The target was an acetyltransferase from Streptomycetaceae.

Target sequence: MTAVSKRVPAAITTERLVLRLFGPGDADDRYAYQSLPEVARYLYRPPLTREACAESIAARAGGTDWRADGDSLLLAVCRADEPGVMGEVVLTLRSAHARQAEIGWVFNPRYAGQGYATEAASALISLAFGQLDAHRVFARLDVLNTASVRVCERLGMRREAHLIDNDLDGDRWGSEYVYALLAREWTG

Starting minibinder, 67 residues: MKVTLEELVEKMKKAMAKKGIDSPDLAFALATEIHELLKEHPEKNKFEVTFPAYGKVEPLEFDVYEN

All structures described here, and all gains, losses and neutral effects, were computational estimates rather than measurements.

## Candidate 1: L26F

Computationally, the binder carrying L26F bound far less favorably than the starting design, which remained the running best. L26, in the binder's second helix, had rested against the target's E160. With phenylalanine there, the binder could not be placed reliably on the target, so there were no new contacts to compare. The larger, more rigid ring may not have fitted the space that leucine occupied.

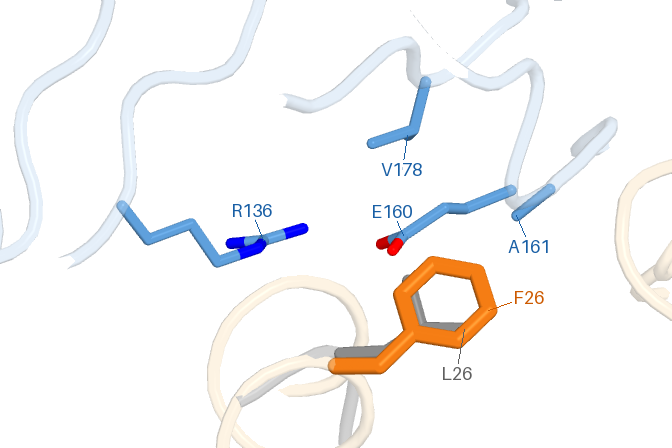
L26F overlaid on the earlier design's pose, with the old side chain in gray, the new one in orange, and target residues R136, E160, A161 and V178 in blue. Throughout, dashed lines are the polar contacts of just the one model drawn; the description keeps to bonds found in a majority of the models.

## Candidate 2: E33R

There was reason to expect that E33R made binding to the target much stronger. In the second helix, E33 had formed a salt bridge with the target's R140 and a hydrogen bond with its N166, but it also sat close to the negatively charged target residue E176. Arginine formed salt bridges with both D167 and E176 on the target and still lay against R140 despite their shared positive charge.

Pairing with two carboxylates apparently outweighed that repulsion, perhaps helped by a new salt bridge from the binder's E36 to R140. The binder's E40, meanwhile, now sat near the like-charged D167. E33R was carried forward.

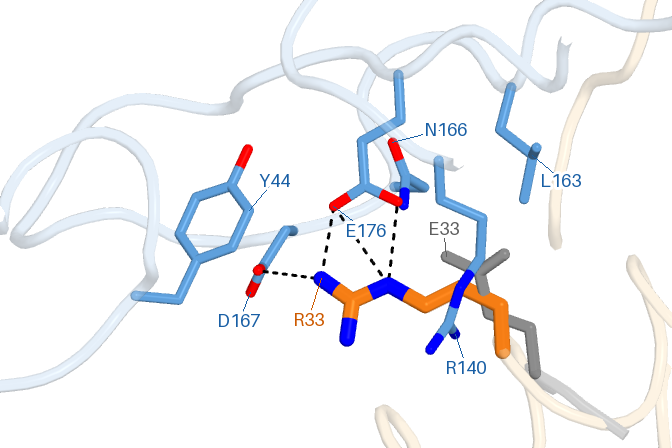
E33R with target residues Y44, R140, L163, N166, D167 and E176.

## Candidate 3: E40K

Introducing E40K was predicted to raise binding to the target. Farther along the second helix, it replaced the repulsion between E40 and the target's D167 with a salt bridge. The lysine also packed against D167 and donated a hydrogen bond to the backbone of target Y44, while the binder's H41 gained a hydrogen bond to D167. Matching this acidic spot with a positive charge was the likely benefit, and E40K joined E33R in the running best.

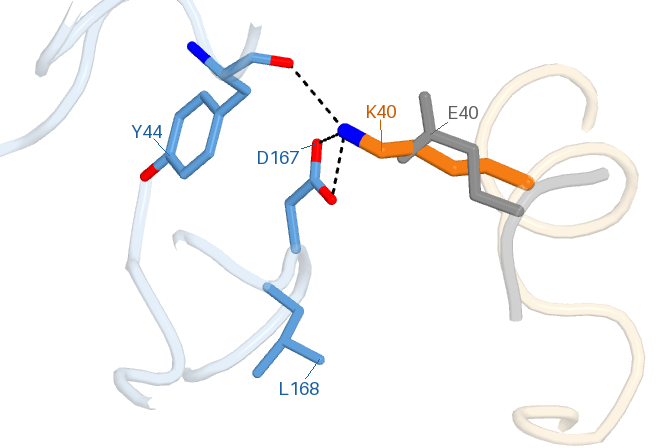
E40K with target residues Y44, D167 and L168.

## Candidate 4: L26F in the new background

In the calculations, the binder carrying L26F on top of E33R and E40K bound far less favorably than the running best. This time the complex could be modelled, and F26 touched the target's E160 and A161 just as leucine had. The neighboring binder residue D25, however, lost its packing against target Q100 and R136, and its hydrogen bond to Q100 gave way to one involving the backbone. Large losses in two backgrounds suggested that the ring was too bulky for this end of the helix to seat properly. L26 stayed.

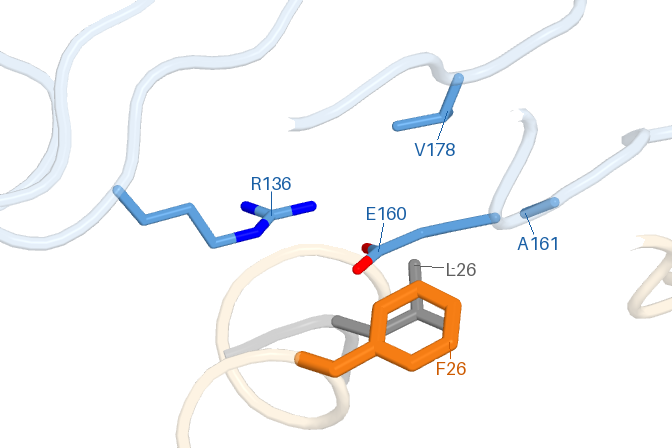
L26F with target residues R136, E160, A161 and V178.

## Candidate 5: S23N, E36D and V49I

There were grounds to expect stronger binding from S23N, E36D and V49I together. In a binder loop, N23 brushed the target's R136 and E160, where serine had made no lasting contact. In the second helix, the shorter D36 gave up the glutamate's by then faint contacts with target R94 and R140. In the first strand, I49 grazed target A161 and H162, whereas valine had also grazed L163.

The binder's D25 again lost its packing on target Q100 and switched to a backbone hydrogen bond, so that shift was not necessarily harmful. These marginal contacts did not explain the gain, and no single substitution could be credited. All three were carried forward.

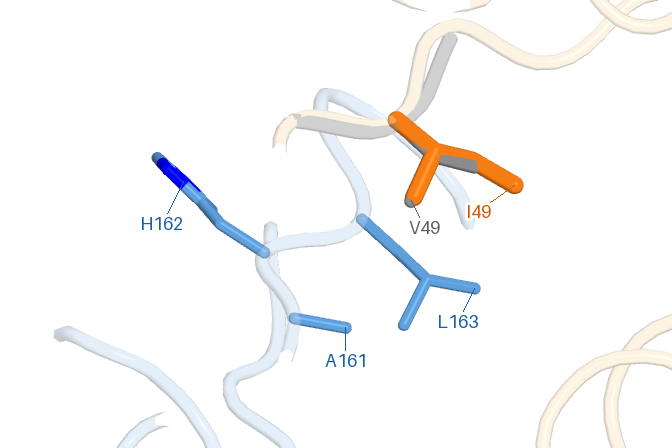
V49I with target residues A161, H162 and L163.

## Candidate 6: E48V, I49Y and Y54R

Introducing E48V, I49Y and Y54R was predicted to lower binding sharply. In the binder's first strand, V48 preserved the backbone hydrogen bond and packing with target I164, while Y49 pressed against target L163. In the following loop, R54 lost the tyrosine's light contact with target E160.

Packing also disappeared between binder L30 and target A161, binder F47 and target N166, and binder A53 and target E160. The large tyrosine at 49 may have wedged the surfaces apart, although it was never tested alone. None of the three was kept.

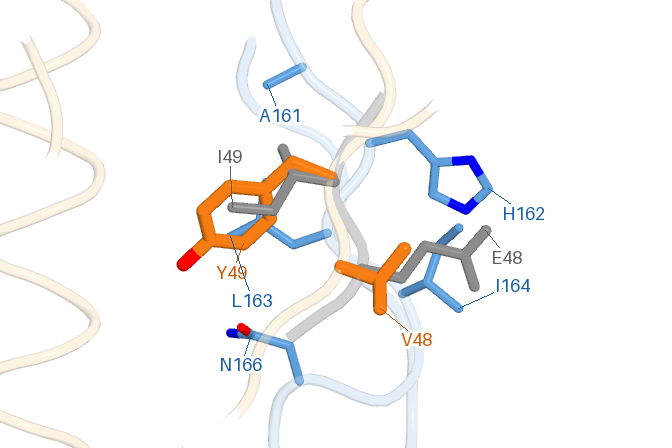
E48V and I49Y with target residues A161, H162, L163, I164 and N166.

## Candidate 7: D25Q

Computationally, the binder carrying D25Q bound comparably to the running best. In the second helix, D25 had made a backbone hydrogen bond with the target's Q100 and leaned on its R136. Glutamine packed against both without that hydrogen bond. A negative charge thus seemed dispensable here, even beside an arginine. The running best retained D25.

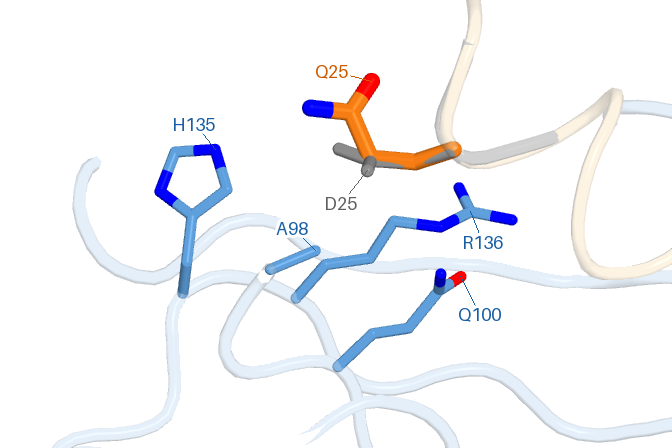
D25Q with target residues A98, Q100, H135 and R136.

## Candidate 8: R33K

There was reason to expect that R33K made binding much weaker. Lysine reproduced the arginine's contacts, forming salt bridges with the target's D167 and E176 and lying against its R140. The differences appeared elsewhere in the binder: K40 stopped packing on D167, H41 lost its hydrogen bond to that residue, and D25 returned to its earlier contacts with target Q100.

Positive charge alone was evidently not enough. Arginine's broad guanidinium group can donate hydrogen bonds in several directions, and it plausibly organized the network around D167 in a way that lysine's single amine could not. R33 stayed.

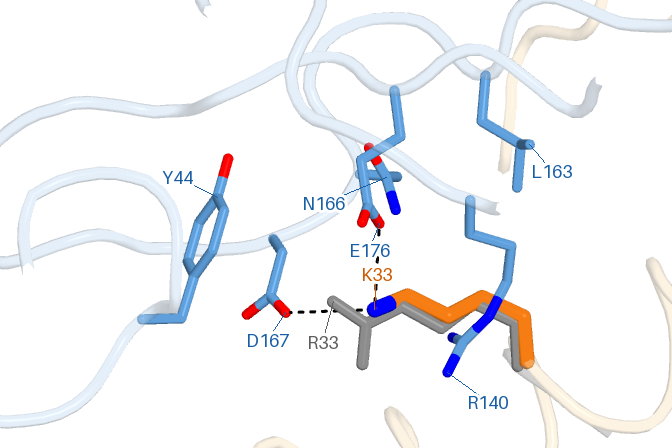
R33K with target residues Y44, R140, L163, N166, D167 and E176.

## Candidate 9: T50N

Introducing T50N was predicted to leave binding essentially intact. T50, in the binder's first strand, had paired with the target's H162 through a hydrogen bond between the two backbones, and asparagine did the same. That bond used no side-chain atoms, which probably explained the tolerance. The substitution was not adopted.

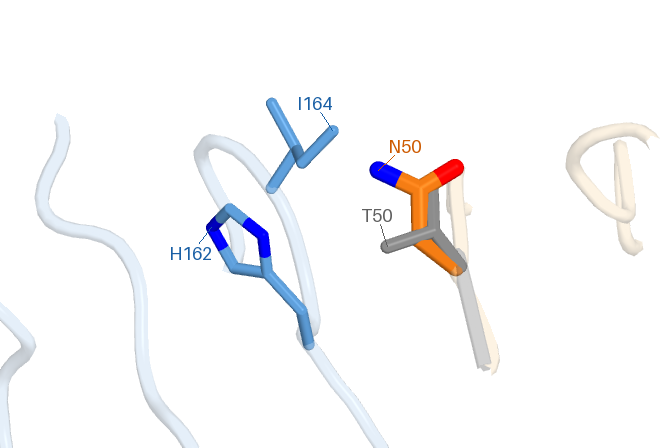
T50N with target residues H162 and I164.

## Candidate 10: R33F, L37F and E48F

As modelled, the binder carrying R33F, L37F and E48F bound far less favorably than the running best. F33 packed against the target's F138, R140 and V178 but could not replace the salt bridges to D167 and E176. One helical turn away, F37 kept leucine's contacts with target N166 and D167 and added W173, while F48 held target I164 as glutamate had.

The binder's K40 also lost its packing on D167, its H41 the hydrogen bond to D167, and its K44 the packing on N166. Given the result for R33K, losing the arginine was a reasonable suspect, though the other substitutions may have contributed. All three were dropped.

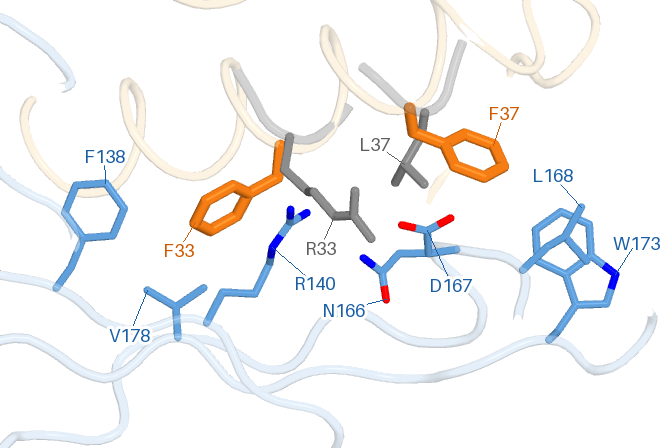
R33F and L37F with target residues F138, R140, N166, D167, L168, W173 and V178.

## Candidate 11: F28L, K44Q and T50I

The expected effect of F28L, K44Q and T50I was neither stronger nor weaker binding. In the second helix, F28 had rested on the target's R94 and S95, whereas leucine only skimmed S95 and Q100. In the binder's loop, Q44 hydrogen-bonded to the backbone of target N166 instead of D165 and stayed against W173. I50 kept the backbone pairing with target H162 and added packing on I164.

The binder also lost K40's packing and H41's hydrogen bond with target D167, along with P52's contact with target H162. Gains and losses may have cancelled, but the result also suggested that those D167 contacts alone did not account for the cost of R33K. The running best was unchanged.

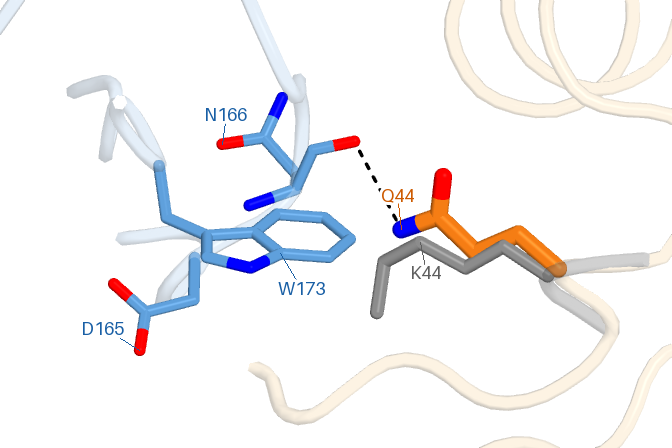
K44Q with target residues D165, N166 and W173.

## Candidate 12: L30S, L37F and F51H

Introducing L30S, L37F and F51H was predicted to lower binding greatly. In the second helix, L30 had packed against the target's A161 and L163, and L37 against its N166 and D167. The binder's loop residue F51 had only grazed target E160 and A161.

No dependable bound arrangement emerged for this candidate, so its contacts could not be read. Making two hydrophobic residues more polar might have weakened the interface or the binder's own core, and the ring at 37 might have added crowding. These effects could not be separated, and the set was discarded.

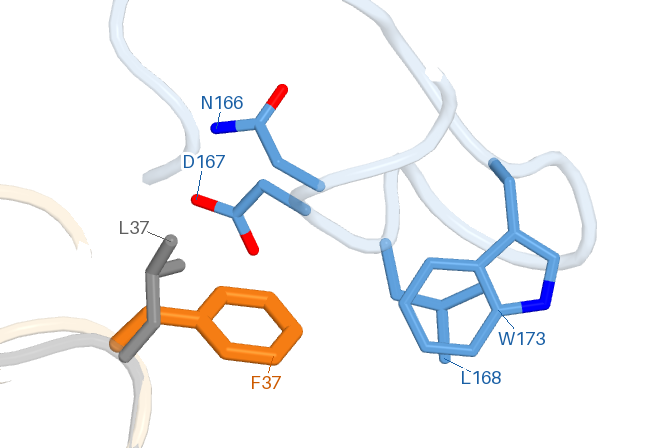
L37F overlaid on the earlier design's pose, with target residues N166, D167, L168 and W173.

## Candidate 13: F28Q, A29E and E48L

Computationally, the binder carrying F28Q, A29E and E48L bound about as well as the running best. Q28 traded the ring's packing on target R94 and S95 for a slight touch on Q100. Beside it, E29 kept alanine's contact with target F138, reached V178 and formed a salt bridge with R136. L48 maintained both interactions with target I164, while the binder's A53 lost its packing on target E160. The new salt bridge brought no net gain in this combination, possibly because the losses offset it, and nothing was carried forward.

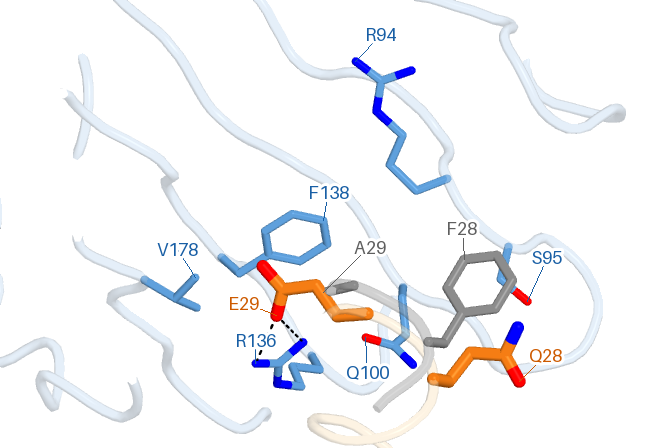
A29E and F28Q with target residues R94, S95, Q100, R136, F138 and V178.

## Candidate 14: F28V

There was reason to expect that F28V made binding neither stronger nor weaker. Valine lost the packing against the target's R94 and S95 and only just reached its Q100. In line with the candidates containing leucine or glutamine here, this single substitution suggested that the ring contributed little. F28 remained in the running best.

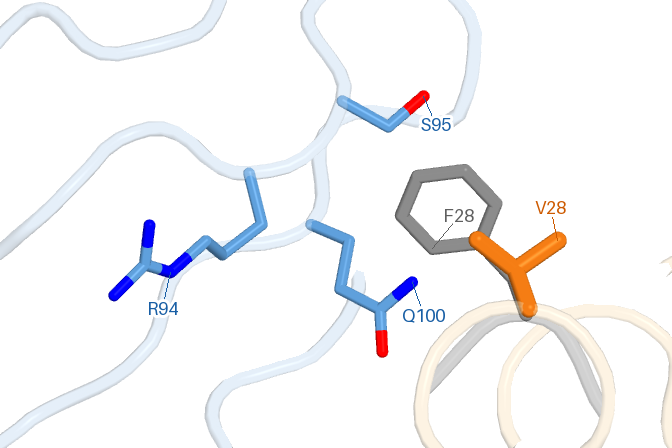
F28V with target residues R94, S95 and Q100.

## Candidate 15: T50R

Introducing T50R was predicted to leave binding about where it was. Arginine preserved the backbone hydrogen bond with the target's H162 and also lay against its I164. As with asparagine, the strand pairing seemed to matter more than the side chain, and T50 was retained.

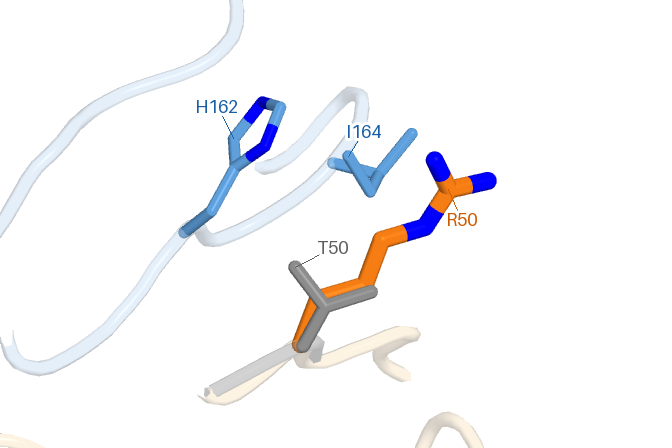
T50R with target residues H162 and I164.

## The overall best and what the predictions favored

Candidate 5 was the overall best. It carried S23N, E33R, E36D, E40K and V49I, had a confidently modelled interface, and was predicted to bind far better than the starting design.

Final sequence: MKVTLEELVEKMKKAMAKKGIDNPDLAFALATRIHDLLKKHPEKNKFEITFPAYGKVEPLEFDVYEN

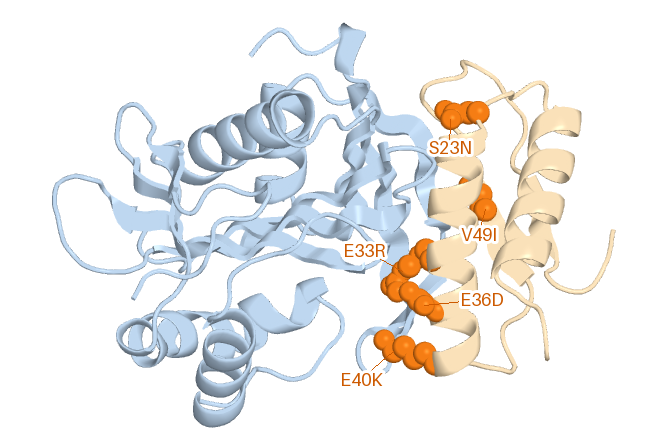
The whole final complex, with the target in pale blue, the binder in pale orange and the side chains that differ from the start as orange spheres.

Above all, the predictions favored positive side chains on the binder's second helix, facing the target's acidic residues: arginine at 33 to bridge D167 and E176, and lysine at 40 to pair with D167. Around them, the binder's L37, H41, K44 and F47 covered target residues D165 to L168 and W173. Leucines at binder positions 26 and 30 supplied compact packing against target E160, V178, A161 and L163.

The rest of the interface relied largely on backbone hydrogen bonds from binder positions 48, 50 and 53 to target I164, H162 and R159. Position 50 accepted varied side chains, as did 28, while glutamine was tolerated at 25 and, within combinations, so were glutamate at 29, glutamine at 44 and leucine at 48.

The predictions disfavored phenylalanine at 26, acidic residues at 33 or 40, and even lysine in place of R33. With less certainty, because they appeared only in combinations, they also argued against aromatic rings at 33, 37 or 49 and a small polar residue at 30.